Substitutions in a nanobody designed against a MerR-type domain

The target is a bacterial protein containing a MerR-type helix-turn-helix domain. The site lies near the C-terminal end of the sequence shown, on two helices and the loop between them.

Target sequence: MERNVNIIKIGTLAKACDVNIDTVRYYERKDLISPLERTNSGYRVYDQGSVKRLRFIRKTQRVGFTLEEIKELLGLSE

Starting nanobody: QVQLQESGGGLVQAGSSLRLACAATGSVSGIRVYGWYRQAPGKQRGMVAIINRGGNTDYADSVKGRFTISRDNAKNTVYLQMNSLKPEDTATYYCHALRRRSPNSPGNLQPYWGQGTQVTVSS

Modelled complex:
Amino acid sequence: MERNVNIIKIGTLAKACDVNIDTVRYYERKDLISPLERTNSGYRVYDQGSVKRLRFIRKTQRVGFTLEEIKELLGLSE
Amino acid sequence: QVQLQESGGGLVQAGSSLRLACAATGSVSGIRVYGWYRQAPGKQRGMVAIINRGGNTDYADSVKGRFTISRDNAKNTVYLQMNSLKPEDTATYYCHALRRRSPNSPGNLQPYWGQGTQVTVSS
């Protein structure tokens, strides 16, 4: 039975946030976002929480917060 | 160590203004980010406004245009000016700070919280 959670792949996440896939991978390498899980075939999957998280990262970085600051702020927004 | 003490909360009618203050004491020179967070009954704590050492700010969408975060570095105090208050703004408001633990520590910011101040907005 399929889950009720709306999951999306990295390409859909990038498009939803108007960024390149490389930008998503960059933030993942910096531990600012993580996939919800990986499929049995190894694909990264994400959810709407990932969309909100990525939008927050983009917004706060644009206004001049550092990635170090953003990382700790993300821990609080849960 | 850092201690944060909020003040300025109270009971006001919708449309009113309040100004919250948060005085920081202790090892305050390492503070990189101040923030205001709020928690209403039955809800999770959420970000209201943040300000970093460079003066850059960000706001929750629900408060943009009505709330302003600011800081006075000489007094080590951060403020939240709240205009056009709505009943939905009713919450306990918490001051928050992120402080660098050590000059040589790679990117480790330590969080500190105040005890909170109640804001109640009646219609």

The nanobody is numbered sequentially along its chain, not by an antibody convention. None of these designs has been made or assayed, so all structures and binding effects are computed predictions. Each trial makes one substitution in the parent sequence, the best design up to that point, and is judged against it.

The nanobody's Asp58, in CDR2, rests against the target's Lys59 and Thr60 and forms a salt bridge with the lysine. Is Asp58Asn predicted to enhance affinity, reduce it or be neutral? Neutral. Asn58 still touches Lys59 and forms a hydrogen bond to Thr60, which may make up for the lost salt bridge.

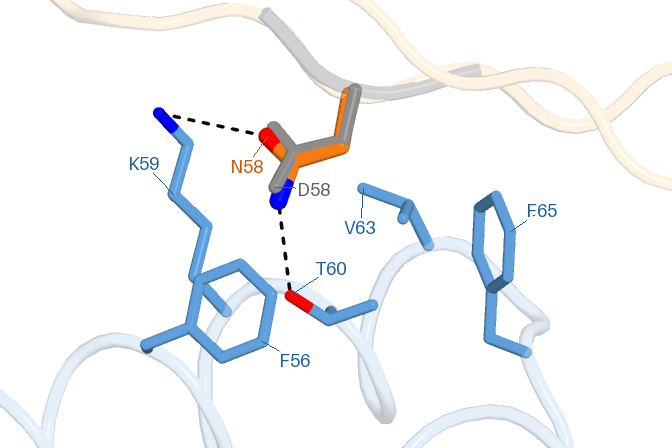
Asp58Asn near the target's Lys59 and Thr60, with the old side chain in gray, the new one in orange and target residues in blue. In every panel, a dashed line is a polar contact in that particular model; some don't hold up in repeat predictions, and the text doesn't count them.

Ile51, also in CDR2, only grazes the target's Phe65. Does Ile51Tyr come out better, worse or tied? The prediction is a tie. Tyrosine makes equally little contact, so its extra bulk probably has nothing to work on.

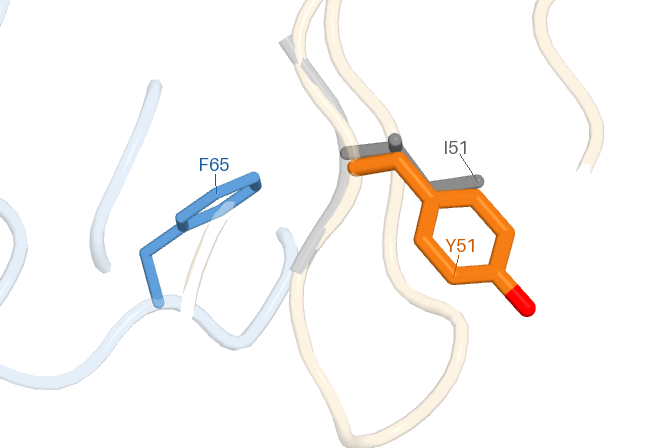
Ile51Tyr with the target's Phe65.

Leu109 in CDR3 lies against the target's Glu68, Glu69 and Glu72. Is Leu109Thr predicted to bind more strongly? No, it appears to bind more weakly. Thr109 reaches only Glu72, and the nanobody's Arg100 loses its salt bridge to the target's Glu68, though Asp58 gains a hydrogen bond to Thr60. Threonine is probably too short to cover the nonpolar stems of these glutamates.

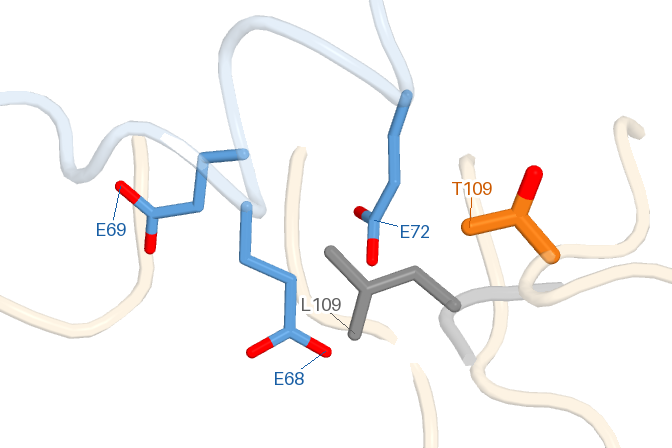
Leu109Thr with the target's Glu68, Glu69 and Glu72.

Ile50 in CDR2 sits against the target's hydrophobic Phe65 and Leu73. What is the expected effect of Ile50Tyr on affinity? A large reduction. The variant has no reliable bound arrangement, so its contacts cannot be described. The ring may be too large for the space.

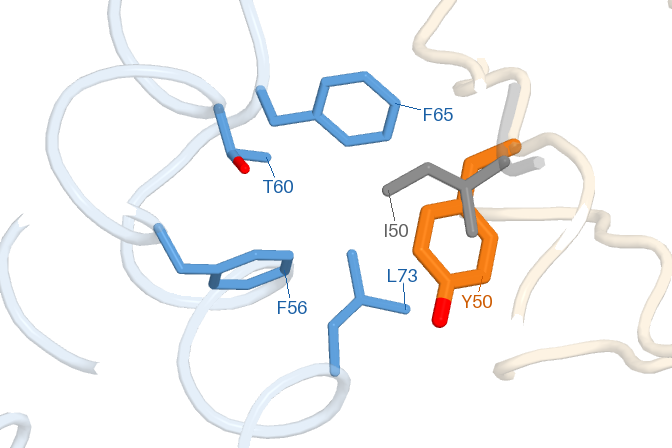
Ile50Tyr with the target's Phe56, Thr60, Phe65 and Leu73.

Val33 in CDR1 touches the target's Phe65 and Glu69. Is Val33Ala better, worse or level in the model? Worse. Alanine keeps no consistent contact, and the framework's Tyr37 and Trp113 come away from the target's Leu76, although the nanobody's Asp58 gains a hydrogen bond to Thr60. Valine's two methyl groups likely help seat the whole binding face.

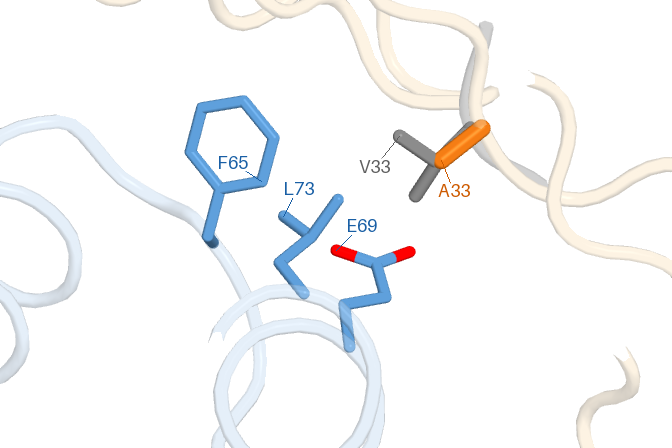
Val33Ala with the target's Phe65, Glu69 and Leu73.

His96 in CDR3 meets the target's Leu76. Is His96Trp expected to bind more tightly? No, binding appears weaker. Tryptophan reaches both Leu73 and Leu76, but the nanobody's Leu98 loses Leu73 and its Asn56 loses Phe65. The larger ring seems to gain its contact by displacing others.

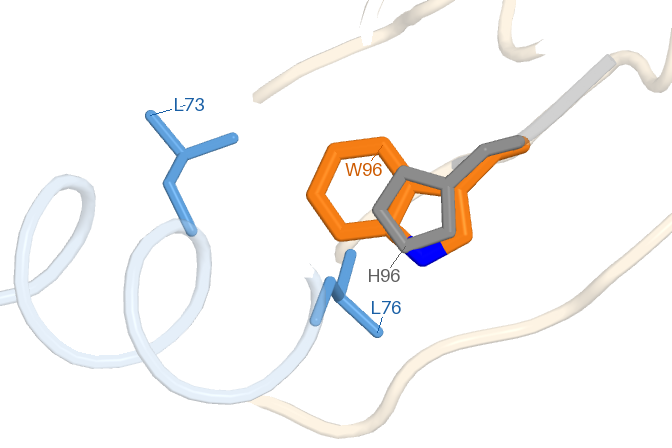
His96Trp with the target's Leu73 and Leu76.

The parent sequence still has Leu109 across the target's Glu68, Glu69 and Glu72. Would Leu109Met raise predicted affinity, lower it or leave it alone? It leaves it about the same. Methionine covers all three glutamates, which suggests that a long nonpolar side chain is what threonine failed to supply.

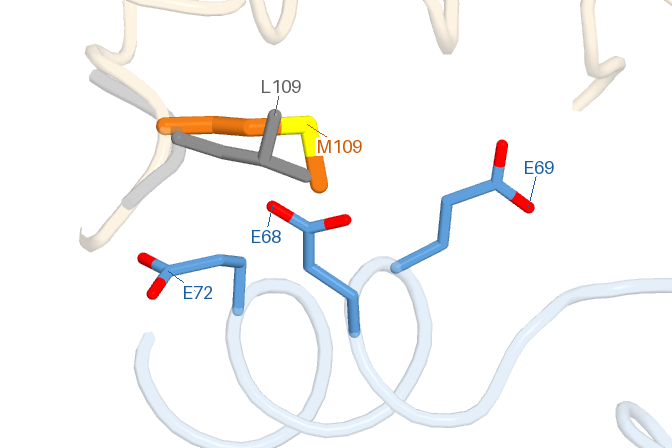
Leu109Met with the target's Glu68, Glu69 and Glu72.

How does Val33Tyr, replacing the valine that contacts the target's Phe65 and Glu69, compare with the parent sequence? It is predicted to be far worse, and the model finds no convincing way to dock it. Since alanine also falls short, this position seems to have a narrow size tolerance.

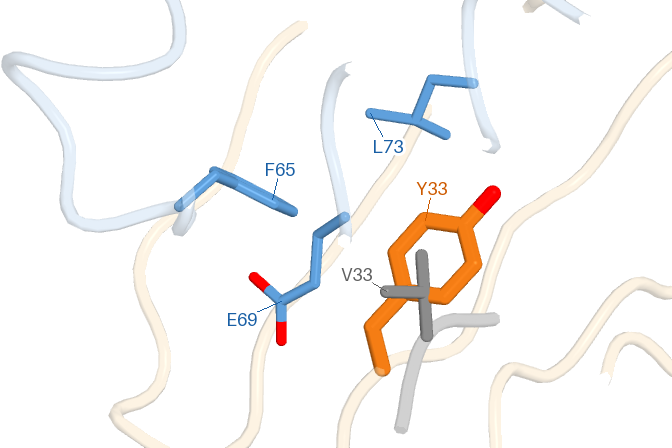
Val33Tyr with the target's Phe65, Glu69 and Leu73.

Leu98 in CDR3 leans on the target's Glu72 and Leu73. Is Leu98Ile predicted to bind more strongly? No, it appears comparable. Isoleucine keeps both contacts, probably because it matches leucine in size and hydrophobicity. Elsewhere, the nanobody's Tyr37 loses Leu76, its Leu109 loses Glu69 and its Asp58 gains a hydrogen bond to Thr60, with little net effect.

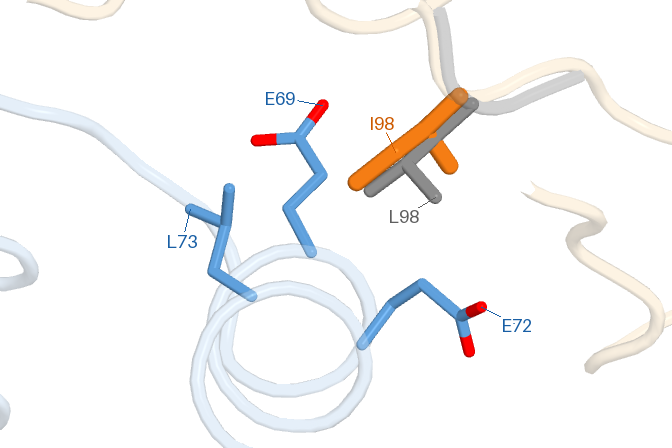
Leu98Ile with the target's Glu69, Glu72 and Leu73.

Asp58 still touches the target's Thr60 and pairs with the charge of Lys59. Does Asp58Leu enhance computed affinity, reduce it or do neither? It enhances it, and this variant becomes the parent sequence. Leucine lies against both residues, while the salt bridge disappears, as does a hydrogen bond from the backbone of the nanobody's Tyr59 to Lys59. Asparagine also removes the charge but only ties, so the gain likely comes from nonpolar packing against the lysine's carbon chain and the threonine.

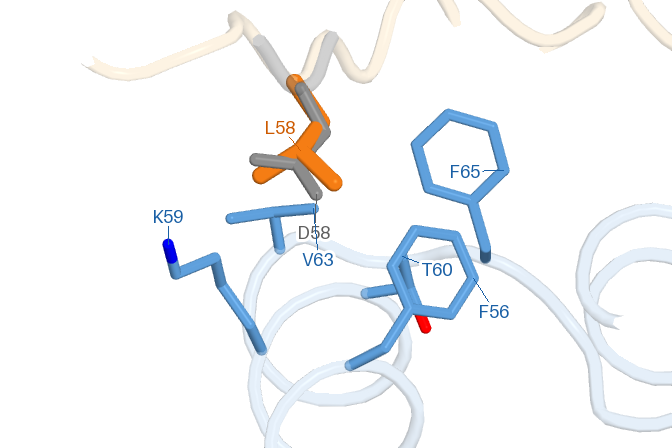
Asp58Leu with the target's Phe56, Lys59 and Thr60.

Asn56 in CDR2 contacts the target's loop region at Val63, Gly64 and Phe65, with a hydrogen bond to the glycine backbone. Is Asn56Tyr a predicted win, loss or tie? A large loss. Tyrosine still touches Val63 and Gly64 but gives up Phe65 and the hydrogen bond. A compact amide probably fits against this turn more easily than a bulky ring.

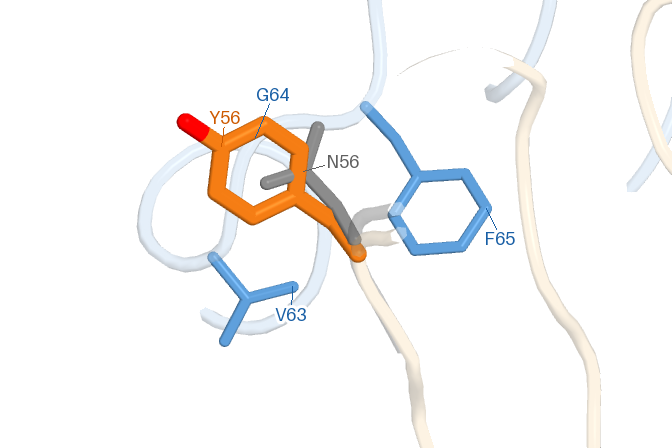
Asn56Tyr with the target's Val63, Gly64 and Phe65.

Arg32 in CDR1 forms a salt bridge with the target's Glu69 in the starting design, but only brushes it in the current parent sequence. Is Arg32Asn expected to bind more strongly? No, about equally. Asparagine forms a hydrogen bond to Glu69, so a neutral polar group seems able to stand in for the positive charge.

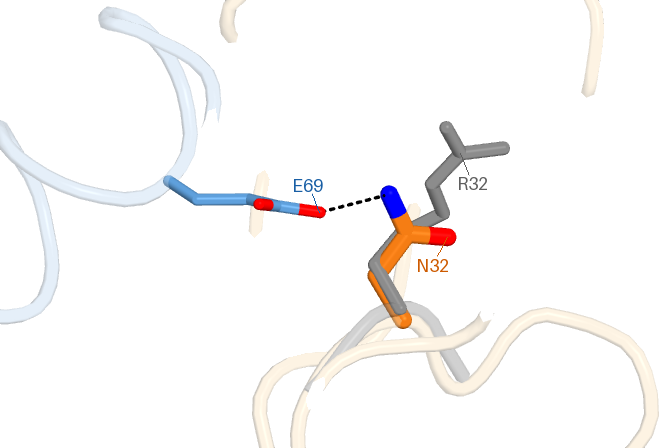
Arg32Asn with the target's Glu69.

Asn108 in CDR3 makes only glancing contact with the target's Glu68 and Glu72. How should Asn108Gly be classed for predicted affinity? As neutral. Glycine retains just a faint contact with Glu68, suggesting that the asparagine side chain contributes little.

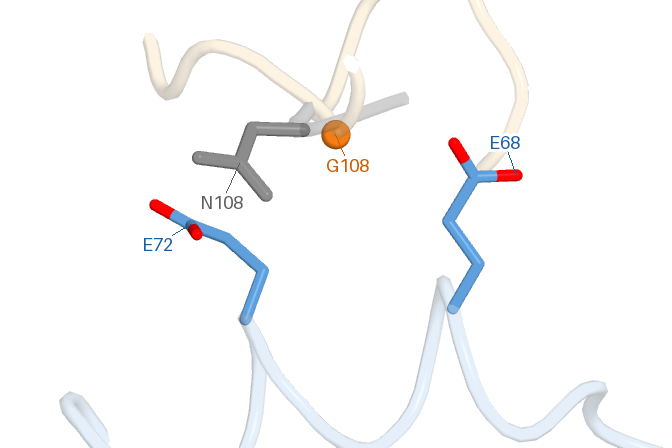
Asn108Gly with the target's Glu68 and Glu72.

Arg53 in CDR2 has no lasting contact with the target. Does Arg53Ser come out ahead, behind or even? Even, by the prediction. Serine does not engage the target either, which probably explains why so large a change in size and charge matters so little.

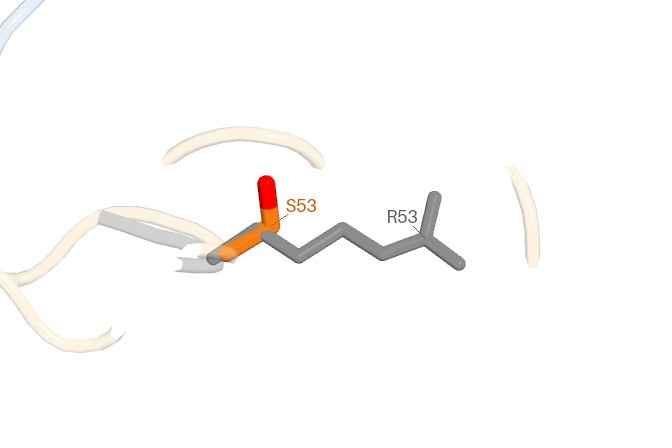
Arg53Ser, with no target residue near enough to be drawn.

Arg32 remains at the fringe of the target's Glu69. Is Arg32Ile predicted to strengthen binding? No, it appears to weaken it. Isoleucine settles against Glu69 but, unlike arginine or asparagine, has no side-chain hydrogen bond to offer. It may shield the carboxylate from water without giving anything in return.

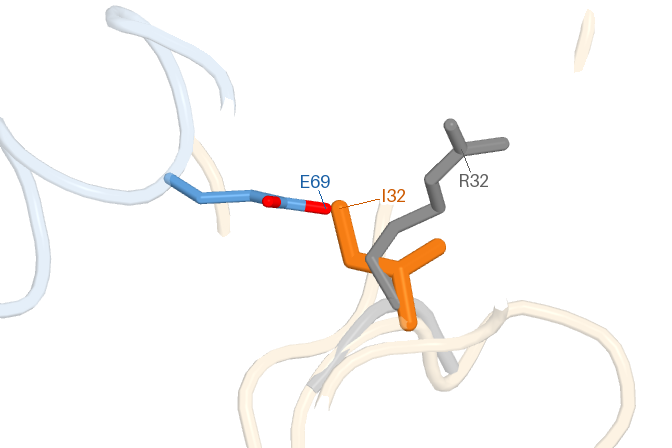
Arg32Ile with the target's Glu69.

Thr57 in CDR2 lightly touches the target's Val63 and Phe65. Is Thr57Pro modelled as affinity-enhancing, affinity-reducing or neutral? Affinity-enhancing, so it joins Asp58Leu in the parent sequence. Proline only skims Val63. The nanobody's Asn52 loses its hydrogen bond to Glu69, and its Asn56 loses both packing and hydrogen bonding with Gly64. These contacts do not explain the gain, though proline may stiffen CDR2 in a useful shape.

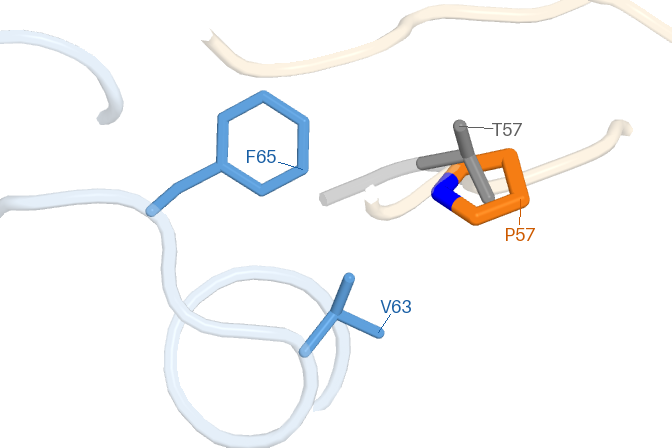
Thr57Pro with the target's Val63 and Phe65.

Ile50 continues to press on the target's Phe65 and Leu73. Is Ile50Leu better, worse or tied in the prediction? Worse. Leucine touches the same pair, so the contacts give no clear reason. Isoleucine branches closer to the backbone, and that shape may fit more snugly.

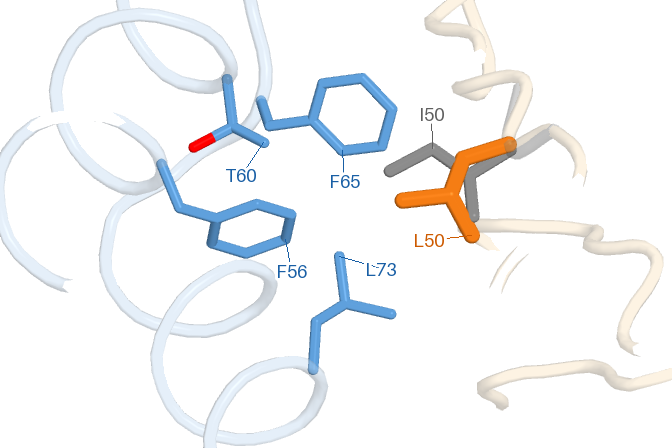
Ile50Leu with the target's Phe56, Thr60, Phe65 and Leu73.

Is Ile50Asp, at the same spot against the target's Phe65 and Leu73, predicted to bind more strongly? No, it appears to bind far more weakly. Aspartate still meets both residues, but this probably buries a charge against a hydrophobic surface with nothing to pair it.

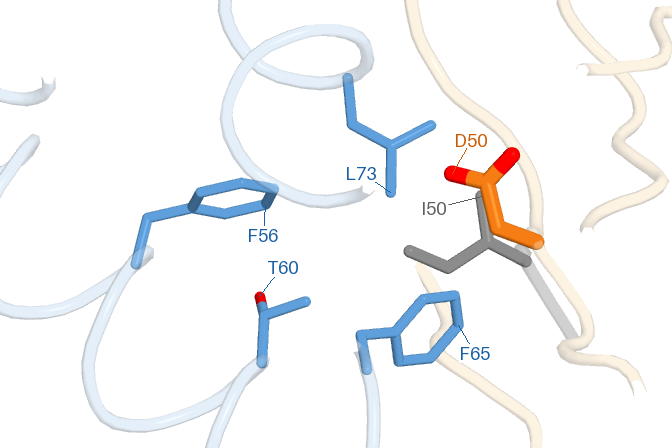
Ile50Asp with the target's Phe56, Thr60, Phe65 and Leu73.

With Pro57 beside it, the nanobody's Leu58 now rests on the target's Phe56 and Lys59. What does Leu58Val do to expected affinity? Little, so leucine stays. Valine touches Lys59 and Thr60. The nanobody's Met47 and Ile50 pick up Phe56 and its Val33 reaches Leu73, while its Asn52 loses a hydrogen bond to the Gly64 backbone. Neighboring side chains seem to compensate for the smaller residue.

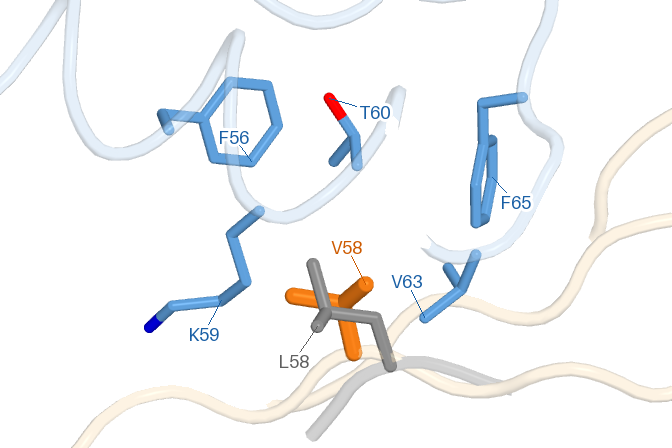
Leu58Val with the target's Phe56, Lys59 and Thr60.

The best design overall carries Thr57Pro and Asp58Leu. It is predicted to bind far better than the starting nanobody, and its interface is modelled with confidence.

Final sequence: QVQLQESGGGLVQAGSSLRLACAATGSVSGIRVYGWYRQAPGKQRGMVAIINRGGNPLYADSVKGRFTISRDNAKNTVYLQMNSLKPEDTATYYCHALRRRSPNSPGNLQPYWGQGTQVTVSS

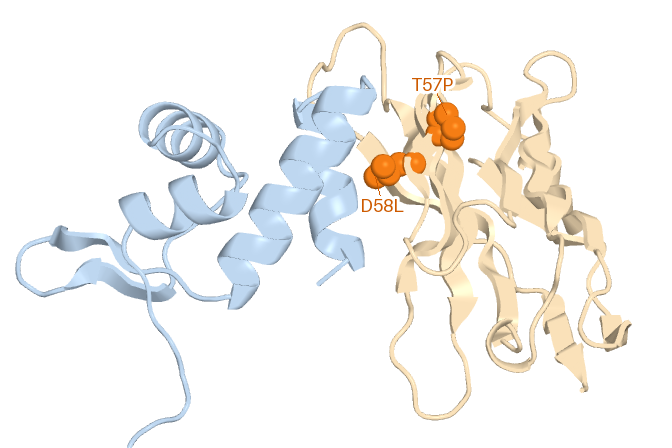
The final complex, with the target in pale blue, the nanobody in pale orange and the side chains changed by Thr57Pro and Asp58Leu as orange spheres.

What does this target want from a binder? The predictions favor closely fitted hydrophobic side chains over the target's Phe65 and Leu73: valine at nanobody position 33, isoleucine at 50, and leucine or isoleucine at 98. The nanobody's Tyr37, His96 and Trp113 cover the target's Leu76. Near the target's Phe56 and Lys59, leucine or valine is favored at position 58, with proline at 57. The nanobody's Asn52 bonds to the target's Gly64 backbone, and its compact Asn56 rests on Val63.

Along the target's Glu68, Glu69 and Glu72, the predictions favor leucine or methionine at nanobody position 109 and a hydrogen-bond donor such as arginine or asparagine at 32. In the final model, Arg32 pairs with Glu69, while Arg100 and the backbones of Gly107 and Asn108 engage Glu68. Nanobody positions 51, 53 and 108 tolerate the substitutions tried. The predictions argue against large aromatic rings at 33, 50, 56 and 96, shorter side chains at 33 and 109, isoleucine at 32, and aspartate or even leucine at 50.